# Side-chain substitutions in a minibinder for an Odoribacteraceae amidohydrolase

Target amidohydrolase sequence: MSLRKIAANYIFVPGYPLVKNGYVVLENGRIADVVDTGGVIQEIQGLEFYGGMLVTDMLLTMKIKLPPEGELIPFLEEIYTRFHSVPQGIALLKGADLPRLAFRPGTCLERLL

Starting minibinder sequence: QPDPNFGSVRFFDENGNPLRVTSRQAARAYRLYRRYEAEIERQKAAGLPVEEDLVFIEFLELFLERENQ

Folding the sequences together gives this model.
Amino acid sequence: MSLRKIAANYIFVPGYPLVKNGYVVLENGRIADVVDTGGVIQEIQGLEFYGGMLVTDMLLTMKIKLPPEGELIPFLEEIYTRFHSVPQGIALLKGADLPRLAFRPGTCLERLL
Amino acid sequence: QPDPNFGSVRFFDENGNPLRVTSRQAARAYRLYRRYEAEIERQKAAGLPVEEDLVFIEFLELFLERENQ
């Protein structure tokens, strides 16, 4: 049994709106909950707070190619319409321009287990 | 209201590497970040140009960089 509470600057996973500074409850590598904290960073025992954005790891499974530029949210929304309602894991979106919510050259994904 | 102490929170950069930050540093950085965030929102609401709009981990990294000089 593995239980992790993982926060990031942003969380955008299928089935939830964009969340800032909130956290995901990851149970055995799968999203069990997404907690919107109203933009407040909460002190929670065992919390891991990452730079970057948390997205679904299905982007890696489906081998989705990330563009070198453009807006993050519209791209992810379009891709997420292809996903059915199933439990999914998370990945860290690295190297993006988070203040502008935009891709950069070299933006990439790393699966978090 | 007491500030969060962050003693049980671990921080990582956007590449997944752990940040070397004490709970005191994180709490102070977060306190400053909240004021920064409020000023950015005020500028946006007033229609002013915003030069930077840092997310917390970027703010924290700059805070730590300044502390180490």
């Amino acid at each position: 049994m593995s239980l992790r509470k993982i926060a990031a600057n942003y969380i955008f996973v299928p089935g939830y709106p964009l969340v800032k500074n909130g956290y995901v409850v990851l149970e055995n590598g799968r999203i069990a909950d997404v907690v919107d904290t109203g933009g407040v960073i909460q002190e929670i025992q065992g919390l891991e707070f990452y730079g970057g954005m948390l997205v679904t790891d299905m982007l890696l499974t489906m081998k989705i190619k990330l563009p070198p530029e453009g807006e993050l949210i519209p791209f992810l929304e379009e891709i997420y319409t292809r996903f059915h309602s199933v439990p999914q894991g998370i990945a860290l979106l690295k190297g993006a321009d988070l203040p502008r919510l935009a891709f950069r050259p070299g933006t990439c994904l790393e699966r978090l287990l | 209201q007491p500030d969060p102490n962050f003693g049980s929170v671990r921080f990582f950069d956007e590449n997944g590497n752990p940040l070397r930050v004490t709970s005191r540093q994180a709490a102070r950085a977060y306190r400053l970040y909240r004021r920064y965030e409020a000023e950015i929102e005020r500028q946006k609401a007033a229609g002013l140009p915003v030069e930077e709009d840092l997310v917390f981990i970027e703010f924290l990294e700059l805070f730590l960089e300044r502390e180490n000089q």

All structures, and all gains, losses and neutral effects described here, were computed rather than measured.

## Candidate 1: D53P + V55P

D53P + V55P was predicted to leave the stability of the complex essentially unchanged. In the binder's loop, Pro53 remained peripheral, while Pro55 kept valine's packing against target Asn9 and Leu98 and added Pro99. Binder Phe56 lost target Phe49, possibly offsetting this gain. The starting design remained the parent sequence.

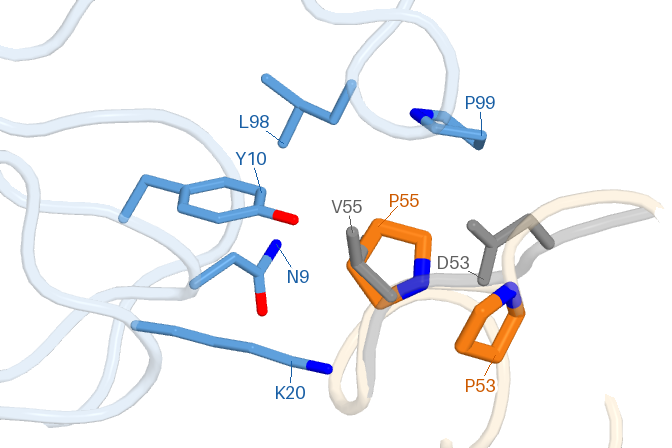
V55P and D53P near target Asn9, Leu98 and Pro99, with old side chains gray, new ones orange and target residues blue. Each close-up shows one of several predicted models, with close polar atoms joined by dashes; the text follows the consensus of the predictions, so the two can differ.

## Candidate 2: P4D + N15R

P4D + N15R was predicted to destabilize the complex greatly. Neither loop position had held the target firmly, and neither replacement did. Binder Ile57 lost its hydrogen bond and packing with target Asn9, suggesting an indirect effect.

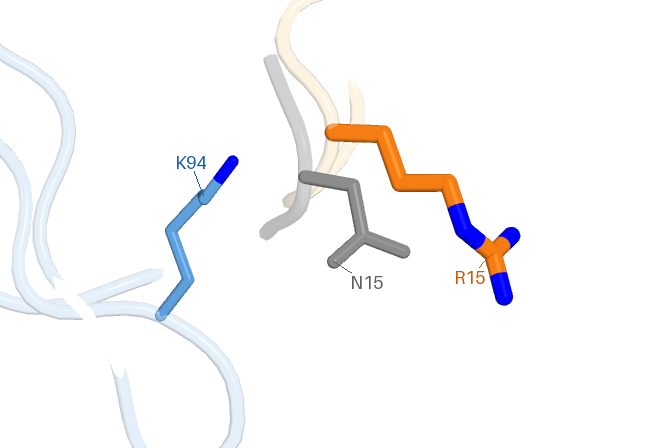
N15R beside target Lys94.

## Candidate 3: F6L + V55F

A large destabilization was predicted for F6L + V55F. The smaller Leu6 only grazed target Ile41, which phenylalanine had covered. Phe55 reached additional target residues, including Tyr10 and Lys20, but binder Ile57 lost target Asn9. The added bulk may have displaced neighboring contacts.

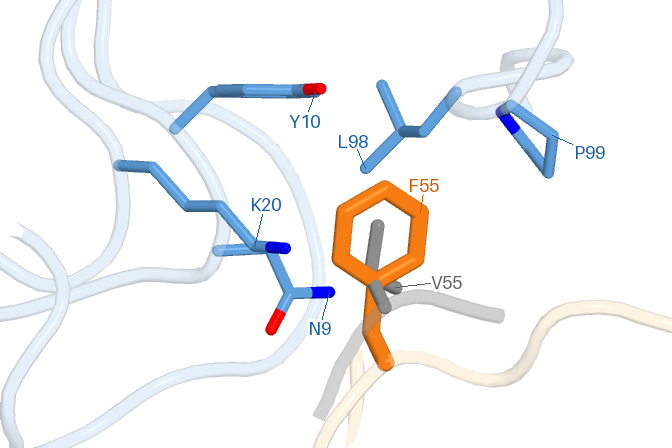
V55F among target Asn9, Tyr10, Lys20, Leu98 and Pro99.

## Candidate 4: F6M + G16V

F6M + G16V was predicted to destabilize the complex. Met6 lay against target Glu43 instead of Ile41, giving up a hydrophobic pairing. Val16 packed against target Tyr50 and Glu110, where glycine had offered little, so the loss at position 6 was the likelier cause.

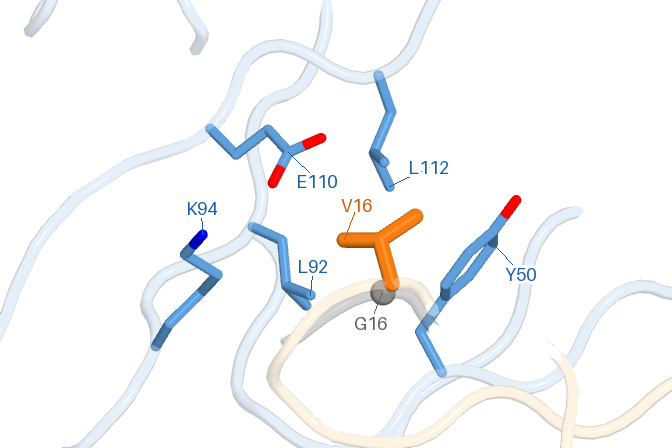
G16V near target Tyr50, Leu92 and Glu110.

## Candidate 5: G7K + K44R

G7K + K44R was predicted to stabilize the complex. The backbones of binder Lys7 and Phe6 gained hydrogen bonds to target Glu43, while helical position 44 still made no lasting contact. Replacing the flexible glycine may have ordered the loop. This candidate became the parent sequence.

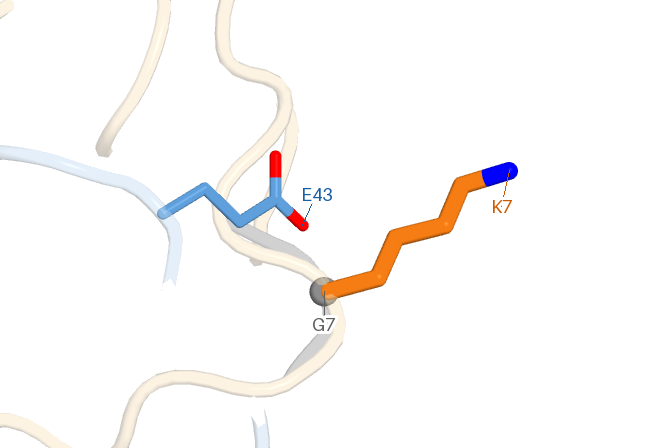
G7K beside target Glu43.

## Candidate 6: V9T + D53P

The prediction for V9T + D53P was a more stable complex. Thr9, branched like valine but more polar, still packed against target Leu47, and Pro53 stayed peripheral. Elsewhere, binder Pro4 settled against target Glu43 and binder Glu14 hydrogen-bonded to the backbone of target Gly95. Neither substitution could be credited alone, and both were carried forward.

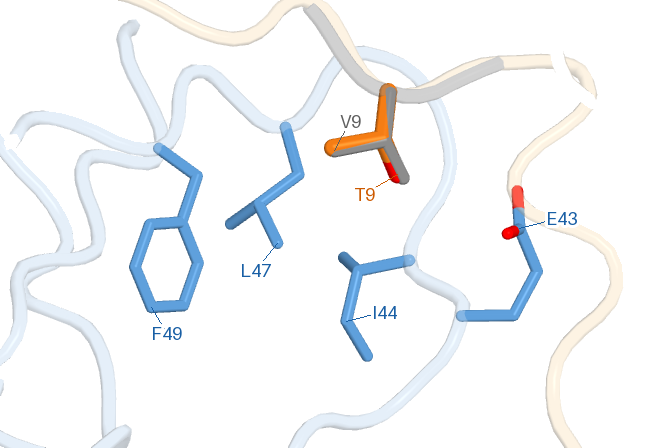
V9T near target Glu43, Ile44, Leu47 and Phe49.

## Candidate 7: F12R + V55Q

F12R + V55Q was predicted to destabilize the complex severely, and no reliable binding arrangement emerged. In the parent sequence, Phe12 on the binder's strand had rested against target Glu48 and Tyr50, and Val55 against target Asn9 and Leu98. Polar replacements probably suited this packing poorly.

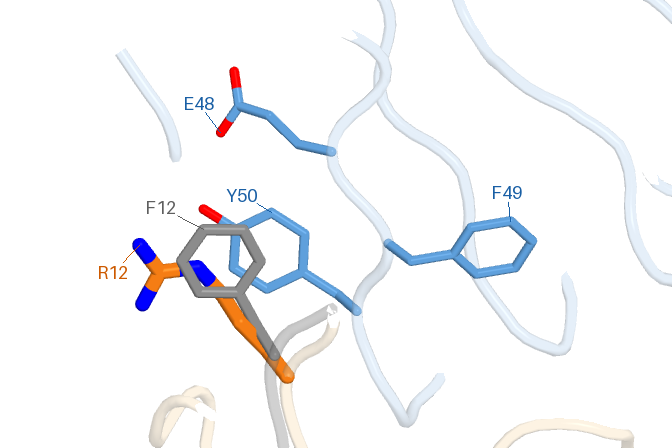
F12R beside target Glu48, Phe49 and Tyr50.

## Candidate 8: L54Y + F56Q

L54Y + F56Q was predicted to be strongly destabilizing. The binder could not be placed with confidence. Leu54 had merely brushed target Pro99, whereas Phe56, in the binder's second helix, had covered target Ile41 and Phe49. Loss of that ring was a plausible cause.

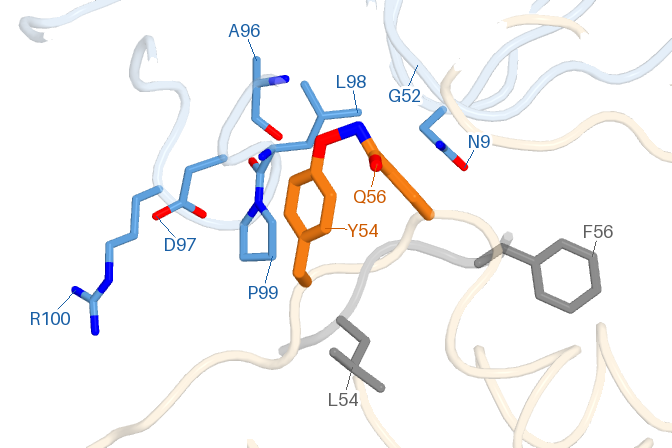
F56Q and L54Y, overlaid on the parent's pose, near target Asn9, Leu98 and Pro99.

## Candidate 9: R10M + F12I

The complex was predicted to be far less stable with R10M + F12I. Both strand residues kept their backbone pairing with the target, and Ile12 still touched target Glu48 and Tyr50. However, hydrogen bonds from binder Ser8 to target Leu47 and binder Ile57 to target Asn9 disappeared. The contacts at the substituted positions did not explain so large a loss.

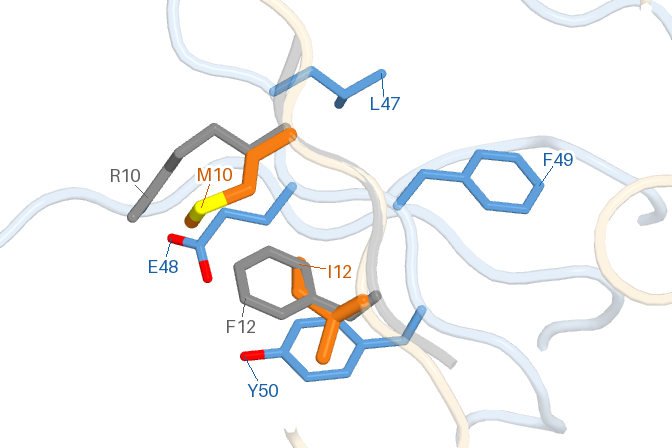
F12I and R10M along target Leu47, Glu48, Phe49 and Tyr50.

## Candidate 10: Y30A + E37K

Y30A + E37K, in the binder's first helix, was predicted to destabilize the complex. Ala30 still touched target Ile41 but lacked tyrosine's hydrogen bond to its backbone. Lys37 replaced a salt bridge to target Lys20 with a probably repulsive pairing of positive charges.

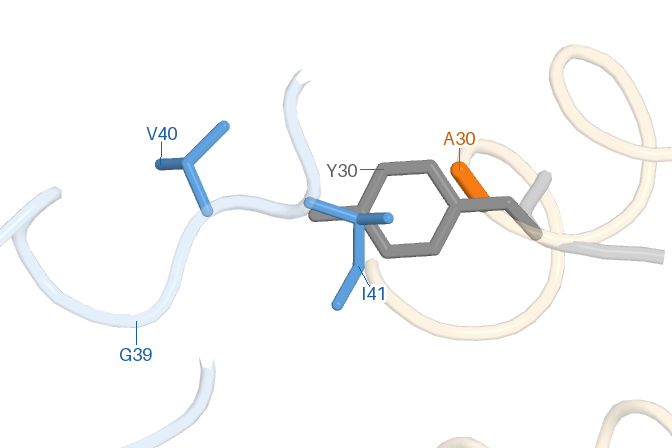
Y30A near target Gly39, Val40 and Ile41.

## Candidate 11: P4G + F56M

A large loss of stability was predicted for P4G + F56M. Gly4 gave up proline's packing against target Glu43, and Met56 retained target Phe49 but lost Ile41. Binder Ser8 also lost its backbone pairing with target Gly46 and Leu47, consistent with a looser loop.

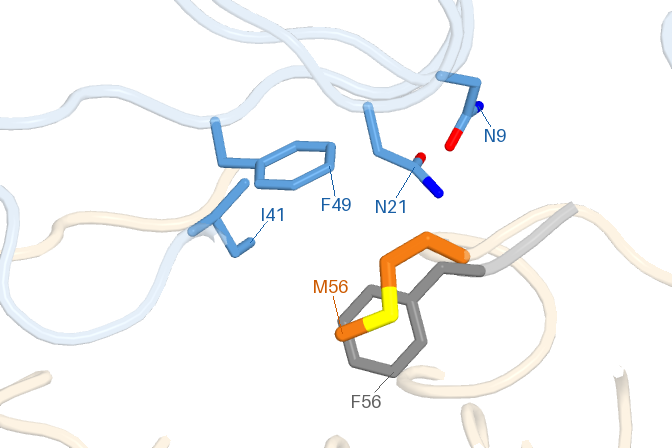
F56M near target Asn9, Ile41 and Phe49.

## Candidate 12: F6R + F12Y

F6R + F12Y was predicted to destabilize the complex. Tyr12 preserved phenylalanine's contacts, but Arg6 lost target Ile41 and Glu43 and found no stable partner. This pointed to position 6, although the substitutions were not tested separately.

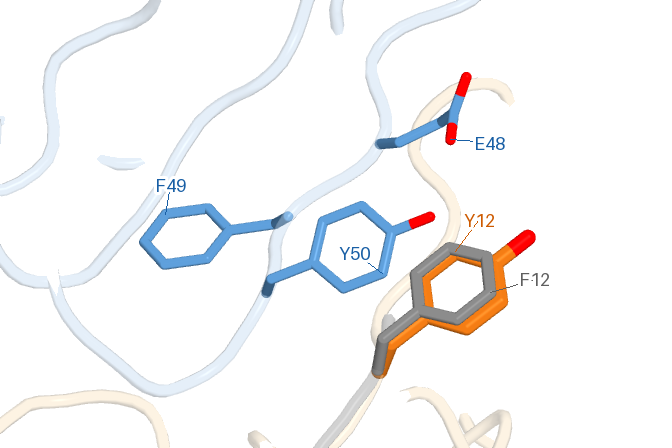
F12Y beside target Glu48, Phe49 and Tyr50.

## Candidate 13: S8L + F12K

With S8L + F12K, severe destabilization was predicted. No dependable model of the complex resulted. Ser8 had fitted against target Gln45 while pairing with the backbone of Gly46 and Leu47. Leucine may have crowded this loop, and Lys12 removed the ring that had met target Tyr50.

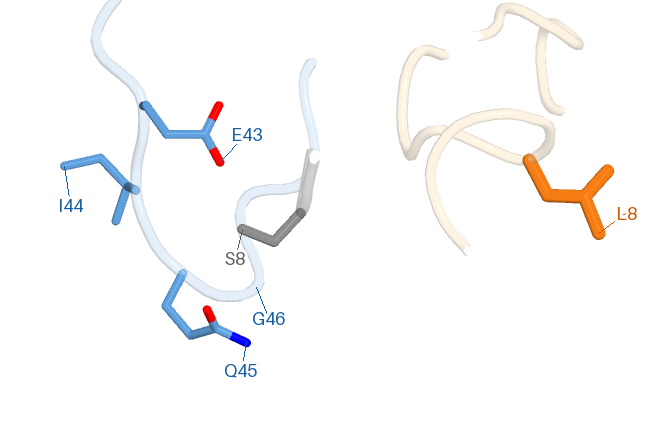
S8L, overlaid on the parent's pose, near target Glu43, Gln45 and Gly46.

## Candidate 14: E14S + Y30F

E14S + Y30F was predicted to make the complex less stable. The short Ser14 lost glutamate's hydrogen bond to the backbone of target Gly95. Phe30, lacking a hydroxyl, lost the bond to target Ile41 and moved against Gly39. Either loss could have contributed.

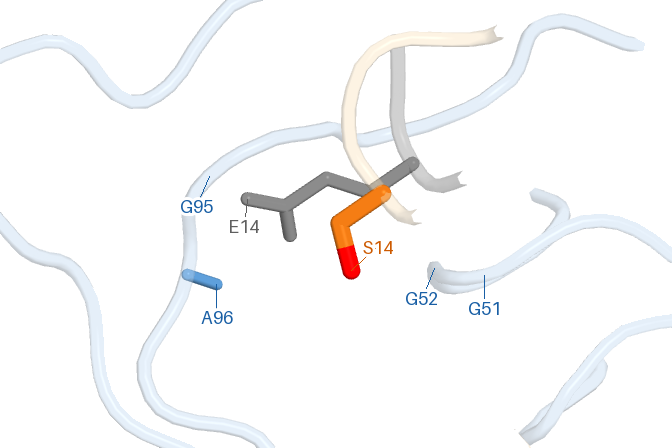
E14S near target Gly51, Gly52 and Gly95.

## Candidate 15: F56K + I57T

F56K + I57T was predicted to destabilize the complex greatly. Lys56 gained hydrogen bonds to target Lys20 and Asn21, and Thr57 added one to target Asn9. Yet binder residues 56 and 6 both lost target Ile41. New polar contacts apparently could not replace hydrophobic burial.

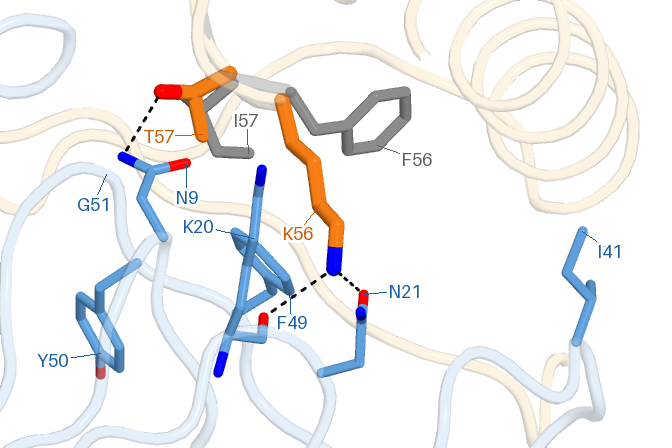
I57T and F56K near target Asn9, Lys20, Asn21, Ile41 and Phe49.

## Candidate 16: E37I + F56I

A much less stable complex was predicted for E37I + F56I. The uncharged Ile37 lost the salt bridge to target Lys20. Ile56 touched target Phe49 but not Ile41, suggesting that hydrophobicity without phenylalanine's reach was insufficient.

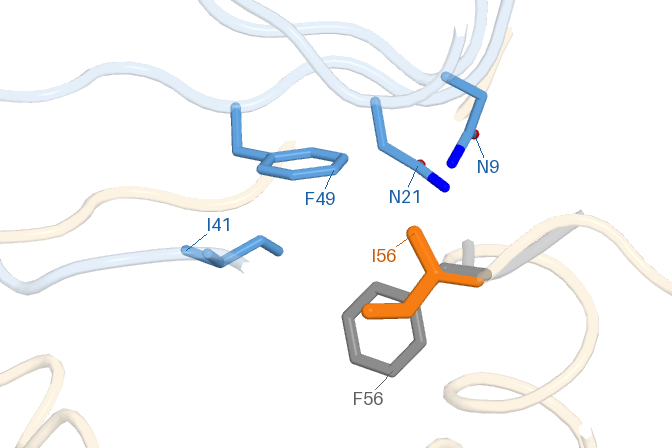
F56I near target Asn9, Ile41 and Phe49.

## Candidate 17: P4S + S8T

P4S + S8T was predicted to be roughly neutral. Ser4 only grazed target Glu43, and Thr8 kept contact with target Gln45 and Gly46 but lost serine's backbone pairing. New backbone bonds from binder Gln1 and Asp3 to target Gln45 and Glu43, respectively, may have compensated. The parent sequence was retained.

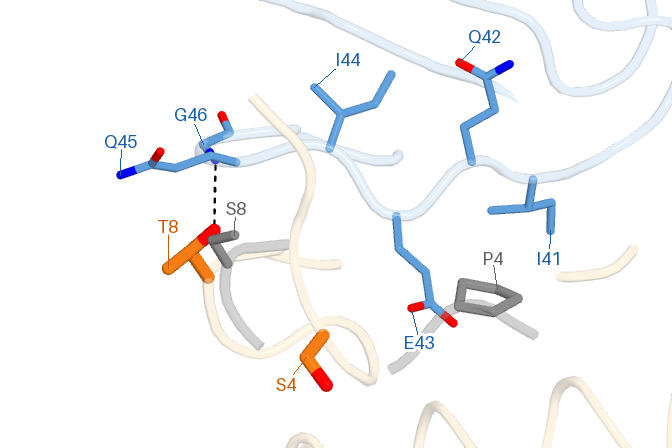
S8T and P4S along target Glu43, Ile44, Gln45 and Gly46.

## Candidate 18: F12I + E14D

F12I + E14D was predicted to destabilize the complex substantially. Ile12 kept its strand pairing and its contact with target Tyr50 but lost Glu48. Asp14, a carbon shorter than glutamate, no longer bonded to target Gly95. As in candidate 9, binder Ile57 lost its hydrogen bond to target Asn9.

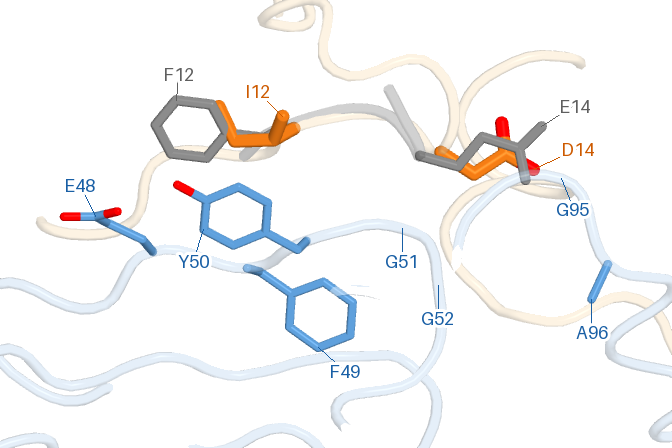
F12I and E14D near target Glu48, Tyr50, Gly51 and Gly95.

## Candidate 19: N5Q + G16M

N5Q + G16M was predicted to stabilize the complex. The backbone of Gln5 gained a hydrogen bond to target Glu43. Met16 packed against target Tyr50, Leu92, Glu110 and Leu112, a largely hydrophobic patch that glycine had left open and valine had only partly reached. Both substitutions were kept, though their contributions were not separated.

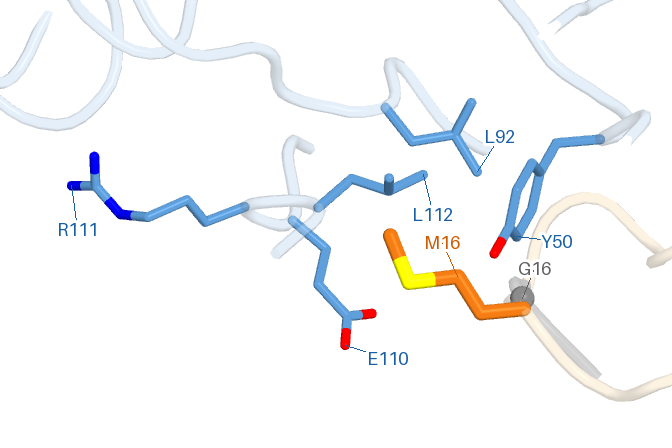
G16M among target Tyr50, Leu92, Glu110 and Leu112.

## The resulting design

Candidate 19 was the best overall, combining N5Q + G7K + V9T + G16M + K44R + D53P. Its interface was modelled with confidence, and the complex was predicted to be far more stable than the starting one.

Final sequence: QPDPQFKSTRFFDENMNPLRVTSRQAARAYRLYRRYEAEIERQRAAGLPVEEPLVFIEFLELFLERENQ

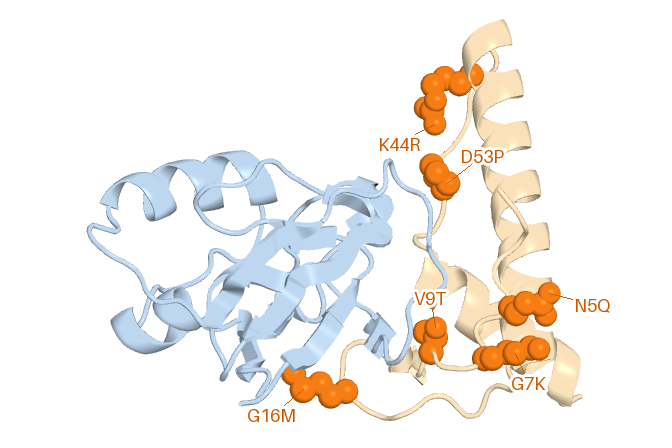
The final complex, with the target pale blue, the binder pale orange and the substituted side chains as orange spheres.

## What the predictions favored

The modelled interface centered on binder residues 10 to 12 pairing as a strand with target Leu47, Phe49 and Gly51. Around it, the predictions favored aromatic side chains: binder Phe6 on target Ile41, Phe11 on target Phe49, Phe12 on target Tyr50, and Phe56 spanning target Ile41 and Phe49. Binder Val55 and Ile57 added compact hydrophobic packing around target Asn9, and the long, flexible Met16 covered the patch around target Leu92.

The favored polar residues had the right reach or charge: binder Tyr30 for the backbone of target Ile41, Glu14 for that of target Gly95, and Glu37 for target Lys20. A small hydroxyl-bearing residue suited binder position 8.

Because substitutions came in pairs, individual effects remained inferences. Still, the predictions argued against replacing the rings at binder positions 6, 12 and 56 with nonaromatic side chains, shortening Glu14, removing the Tyr30 hydroxyl or the Glu37 charge, and adding much bulk at position 8 or 55.